Designing a minibinder against a Microviridae nonstructural protein

The target is a nonstructural protein from unclassified Microviridae, possibly one domain of it: MKLFAMLDKKAGHFLQPFPETSTIAALRGFEIAVNDAKSIFCRFPDDFSLMELADFDQETGQISPYATPQDLGSARTVLKKPAVQDTLPGVQ

The starting minibinder is: DALLAALRREAAEAAEEKPESEEDFEMAVLAALLKAMSNRPELKRRFAEKRDDPRLQELMRRMAREMAAGRVSDETMREILEVIRQ

The two are predicted to dock like this:
């Protein structure tokens, strides 16, 4: 298990940390949160980054922080833009 | 190339998380790229700007399919990094 937090680069502080089973799971949750139209992340996608902070050993309760938080990129990285889609060509 | 080696390592680690669906593999590719570039803020910025680039999206889907097949080629990874570096 790993620990994550959003970094608010404008405010200069981390938001509330949260656990996830893996980096893939954290990125999935990040994508969902960023693309929720009610969230501030979609309005200011360059201001928020997902940060991976530590390993958490569920058997011992040991938290092993990284030497520095690992920056997994800004909300813009996972923001889906509405697009005018042409109908895809048929594949025969 | 140090970036290609990092991406190869991160792709192998992402595959160990045992993605199951196509969307899981696509997320695994994204995770591998972001971790490989974690100390490269300029490249991360370029990648974010190019997320809608059709060539980059096609290459990332190809990498996801190769990961699902158990074999990610250096050629695919190199092409992705080449697009990001432009």
């Amino acid at each position: 298990m790993k620990l994550f937090a959003m970094l608010d680069k404008k405010a200069g502080h981390f938001l509330q940390p949260f656990p996830e089973t893996s980096t893939i799971a954290a990125l999935r949750g990040f994508e969902i949160a960023v693309n929720d139209a009610k969230s501030i992340f979609c309005r200011f996608p360059d201001d928020f980054s997902l940060m991976e902070l530590a390993d958490f050993d569920q058997e011992t309760g040991q938290i092993s922080p990284y030497a520095t938080p690992q920056d997994l990129g800004s909300a813009r990285t996972v923001l889906k833009k509405p697009a005018v889609q042409d109908t895809l060509p048929g594949v025969q | 190339d140090a970036l290609l080696a990092a991406l190869r390592r991160e792709a192998a680690e992402a595959a160990e998380e045992k993605p199951e669906s196509e969307e899981d593999f696509e997320m695994a590719v994204l995770a591998a790229l972001l971790k490989a570039m974690s100390n490269r803020p300029e490249l991360k910025r370029r990648f974010a700007e190019k997320r809608d680039d059709p060539r980059l999206q096609e290459l990332m889907r190809r990498m996801a399919r190769e990961m699902a097949a158990g074999r990610v080629s250096d050629e695919t990874m190199r092409e992705i990094l080449e697009v990001i570096r432009q």

All structures and changes in binding described here come from computation, not from measurement.

1. The candidate with K to Y at position 35 and R to L at position 51 is predicted to bind far worse. Binder K35 forms a salt bridge with target E52, and binder R51 hydrogen-bonds to the backbone of target T77. Tyrosine lacks the charge and leucine has no side-chain donor. Either loss could matter, but no reliable complex emerges, and the starting sequence remains the working design.

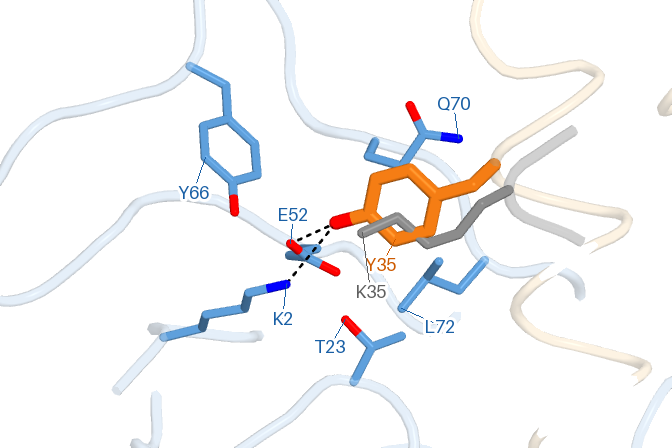
K to Y at position 35 near target K2, T23, E52 and Q70, with the old side chain gray, the new one orange and target residues blue. Throughout, dashed lines are the polar contacts of just the one model drawn; a bond that most other predictions lack is treated as absent in the text.

2. Changing E to Q at position 17 and L to T at position 34 leaves predicted binding about the same. Binder Q17 still rests on target I24 and adds hydrogen bonds to its backbone and to S22. The smaller T34 keeps target L72 but no longer reaches L27 or T77. Gain and loss may cancel, and neither mutation is kept.

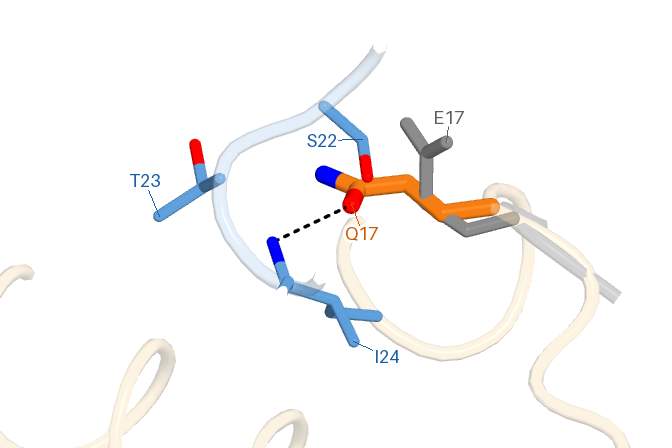
E to Q at position 17, with target S22, T23 and I24.

3. E to R at position 10, together with K to Q at position 44, is expected to enhance affinity. Binder R10 hydrogen-bonds to target Q70, where glutamate had no steady contact. Q44 gives up the salt bridge with target D71 but keeps the hydrogen bond to its backbone. Binder E17 also gains a salt bridge with target K2 and hydrogen bonds to T23. These polar links plausibly outweigh the loss, and both mutations enter the working design.

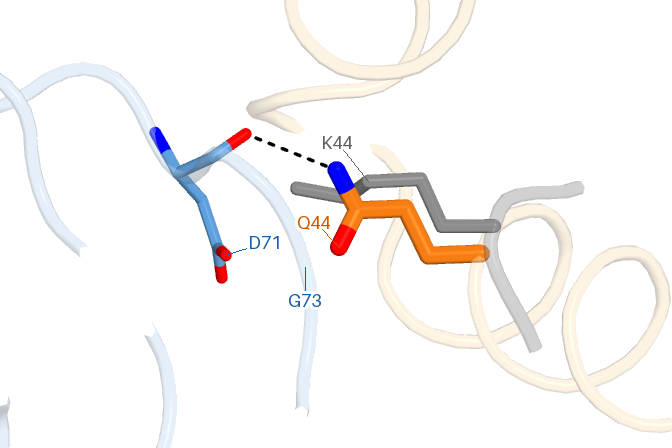
K to Q at position 44, with target D71 and G73.

4. Next come L to I at position 34, S to A at position 38 and D to G at position 52, a set the calculation strongly disfavors. Alanine lacks the hydroxyl that suits binder S38 to bonding with the backbone of target D71, and glycine cannot pair with target K81. Isoleucine may also fit differently against target L72 and T77. With no dependable placement of the binder, these explanations remain guesses.

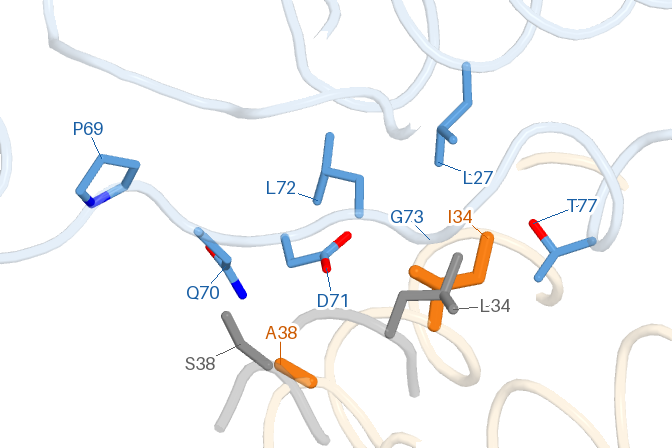
L to I at position 34 and S to A at position 38, with target D71, L72 and T77.

5. This candidate carries L to A at position 3, R to A at position 10 and M to F at position 27, and is predicted to bind worse. Position 3 has no steady contact either way, but A10 loses the hydrogen bond to target Q70. Binder F27 keeps target L27 and E31 while trading I24 for R28, and binder E17 loses contacts with target T23. The thinner polar network is a plausible cause, though the rigid ring may contribute.

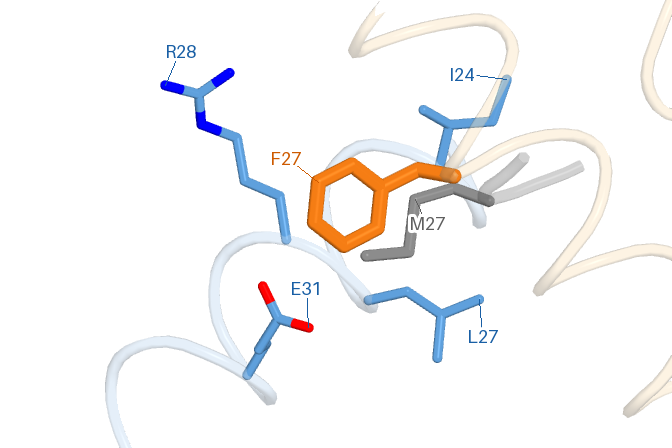
M to F at position 27, with target I24, L27, R28 and E31.

6. Combining K to E at position 35, Q to F at position 44 and A to K at position 48 is computed to be very unfavorable. The binder has no trustworthy position, so only chemistry offers clues. E35 would put an acid near target E52, and F44 has no side-chain donor for the backbone of target D71. K48 would bring bulk and like charge to where alanine sits against target R76 and T77.

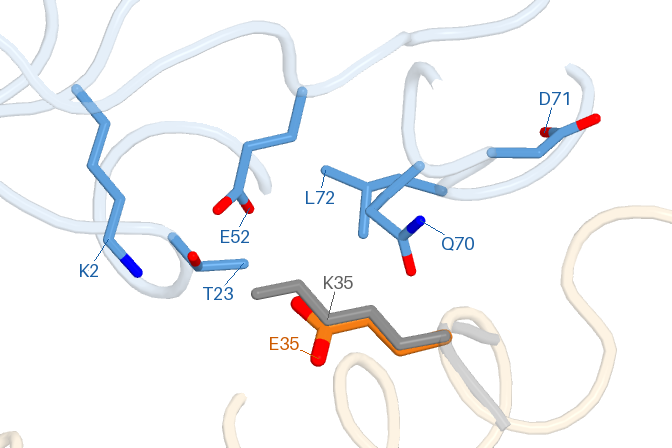
K to E at position 35, laid onto the earlier design's pose, with target K2, T23 and E52.

7. With E to Y at position 17 and A to Y at position 48, the binder is expected to lose much of its affinity. Binder E17 pairs with target K2 and hydrogen-bonds to T23 and the backbone of T23 and I24, an arrangement a large neutral ring is unlikely to reproduce. Y48 may also crowd target R76 and T77. The model yields no convincing complex to check either idea against.

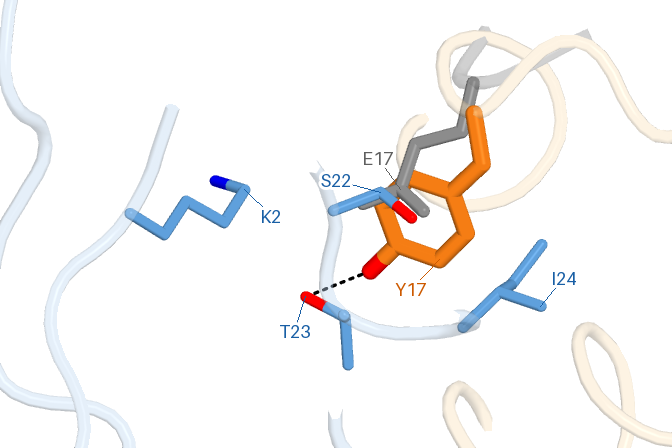
E to Y at position 17, with target K2, S22, T23 and I24.

8. The calculation weighs E to Q at position 23 plus K to W at position 35 and disfavors the pair. Binder E23 only grazes target R28, and Q23 has no steady contact. W35 spreads over target E52, Y66, Q70 and L72, without lysine's salt bridge or its hydrogen bond to T23. Meanwhile binder R10 lets go of target Q70, and binder E17 of target K2. The broader packing seems to come at the expense of polar contacts nearby.

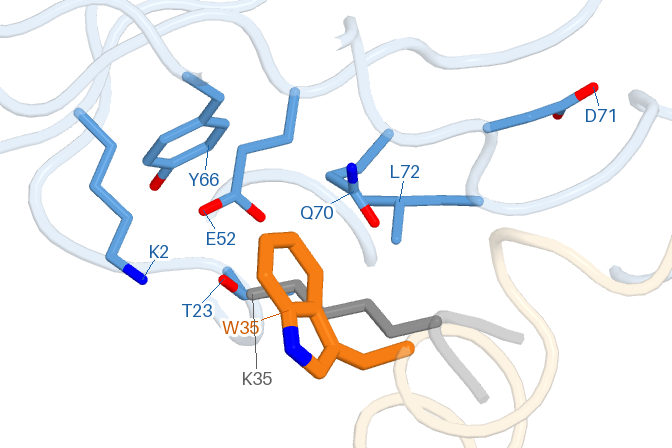
K to W at position 35, with target E52, Y66, Q70 and L72.

9. A candidate with E to M at position 17, A to L at position 28 and D to E at position 52 is predicted to bind much worse. Methionine cannot replace the polar contacts of binder E17, and leucine may be too large where binder A28 meets target I24. The acid facing target K81 keeps its charge but grows longer. No credible binding mode appears, and the effects cannot be separated.

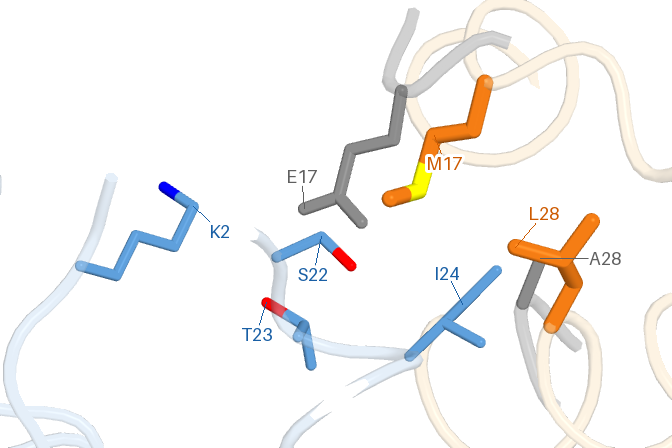
E to M at position 17 and A to L at position 28, with target K2, S22, T23 and I24.

10. K to P at position 18 and S to N at position 38 are expected to reduce affinity sharply. Binder N38 keeps the hydrogen bond to the backbone of target D71 and adds packing against Q70, while position 18 has no steady contact before or after. However, binder E17 loses target K2, S22 and the backbone of T23. Proline restricts backbone geometry and may be displacing its neighbor, although no candidate tests it alone.

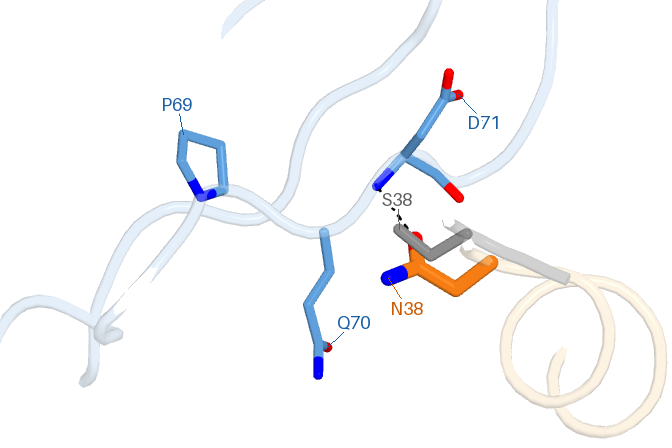
S to N at position 38, with target P69, Q70 and D71.

11. Here the mutations are E to N at position 17, K to Q at position 35 and D to Y at position 52, and the computed result is strongly unfavorable. Each neutralizes a binder residue engaged in a salt bridge, with target K2, E52 and K81 respectively. The combined loss may be too much, but the binder's placement is too uncertain to show which matters.

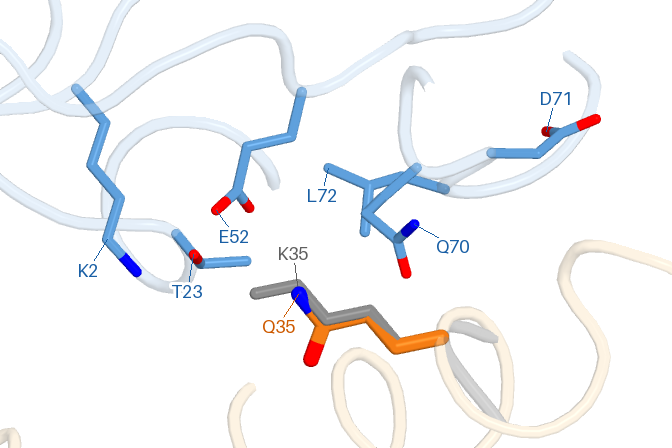
K to Q at position 35, laid onto the earlier design's pose, with target K2, T23 and E52.

12. The candidate with K to L at position 35, E to D at position 49 and A to E at position 69 is predicted to bind better. Binder L35 retains the packing against target L72. It forfeits lysine's links to target E52 and T23, but also removes a positive charge near target K2. D49 just brushes target R76, E69 has no steady contact, and binder L30 now meets target L27. A moderate hydrophobic side chain that relieves repulsion is a reasonable, unisolated explanation. All three mutations join the working design.

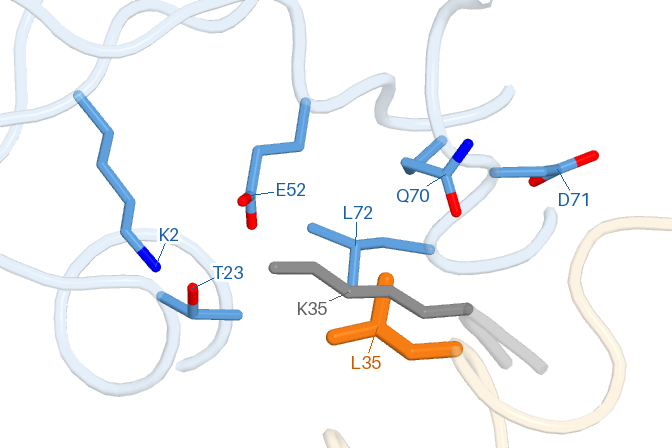
K to L at position 35, with target K2, E52 and L72.

13. Swapping L to I at position 35 and D to E at position 52 is heavily disfavored by the calculation. Binder E52 touches target K81 as aspartate did, but I35 leaves target L72 for T23 and L27. The whole binder shifts, separating its R10 from target Q70 and its E17 from target K2 and S22. Isoleucine branches closer to the backbone than leucine, so shape may matter here as well as hydrophobicity.

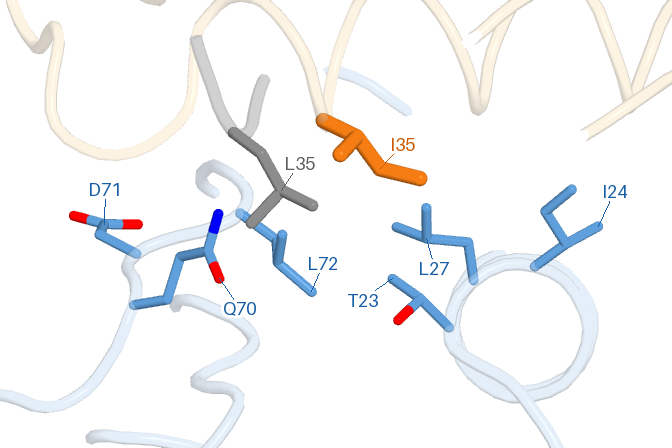
L to I at position 35, with target T23, L27 and L72.

14. S to T at position 21 with L to E at position 34 is computed to be favorable. Binder T21 lightly touches target R28, where serine had no steady contact, and binder P19 gains target I24. E34 lies against target L72 and G73, giving up leucine's contacts with L27 and T77. Glutamate's methylene groups can still pack there, but the contacts do not clearly explain the gain. The working design takes both mutations.

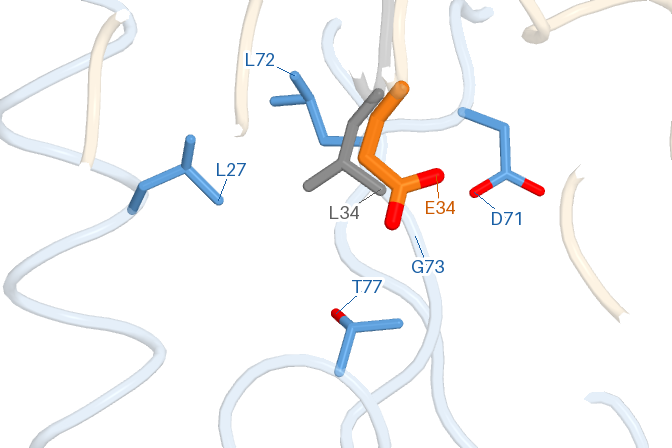
L to E at position 34, with target L27, L72, G73 and T77.

15. Introducing A to Y at position 14, E to S at position 23 and E to I at position 34 gives far worse predicted binding. Binder Y14 sits more fully on target I24, and I34 reaches target L27 and T77 as well as L72. But S23 reduces what is now a salt bridge with target R28 to a hydrogen bond. Binder R10 again loses target Q70, and binder E17 loses target K2. Added hydrophobic contact apparently does not compensate.

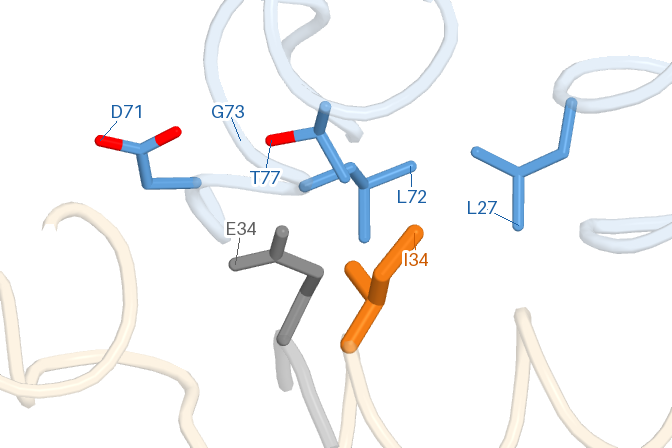
E to I at position 34, with target L27, L72, G73 and T77.

16. A to V at position 14, L to M at position 30 and E to S at position 34 are expected to reduce affinity. Binder V14, like alanine, hardly meets target I24. M30 moves from target L27 to T77 and V78, while S34 hydrogen-bonds to the backbone of target L72 but loses G73. The salt bridge between binder E23 and target R28 also disappears, which may account for part of the decline.

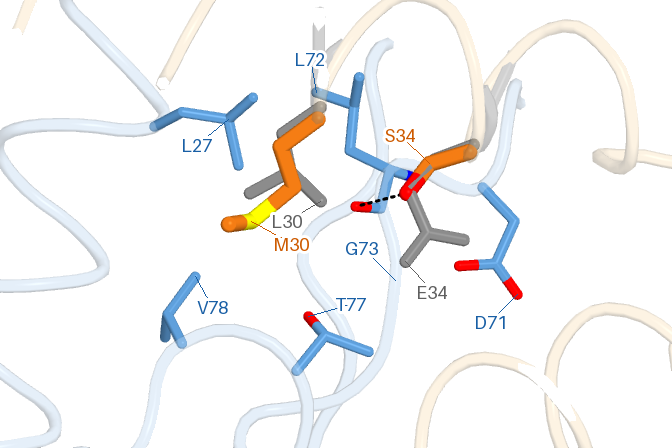
E to S at position 34 and L to M at position 30, with target L27, L72, T77 and V78.

The best design overall is candidate 14, which also carries the mutations from candidates 3 and 12. It has a confidently modelled interface and is predicted to bind far better than the start: DALLAALRRRAAEAAEEKPETEEDFEMAVLAALELAMSNRPELQRRFADKRDDPRLQELMRRMAREMAEGRVSDETMREILEVIRQ

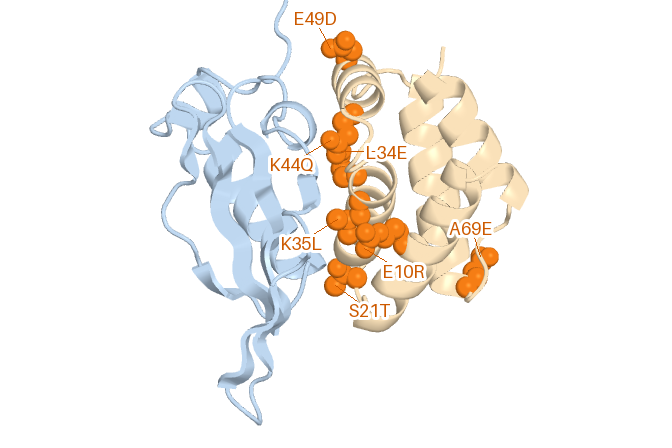
The whole final complex, with the target pale blue, the binder pale orange and side chains that differ from the start as orange spheres.

For this target, the predictions favor polar anchors around a modest hydrophobic patch. The clearest anchor is binder E17, facing target K2 and S22 to I24, and its contacts erode in several candidates with poorer predicted binding. Binder R10, S38, Q44 and R51 supply hydrogen bonds to target Q70 and the backbone of D71 and T77. Acids at binder positions 23 and 24 pair with target R28, and a short acid at 52 pairs with target K81.

The favored packing places binder P19 and the small A28 on target I24, binder M27 and L30 on target L27, and binder F47 on target T77. Against target L72, the calculation prefers a binder with leucine at 35 and glutamate at 34.

The predictions argue against aromatic residues or isoleucine at binder position 35, bulk at 28 or 48, proline at 18, and extra packing that costs the polar anchors. Because every candidate combines mutations, each of these preferences is an inference about its position.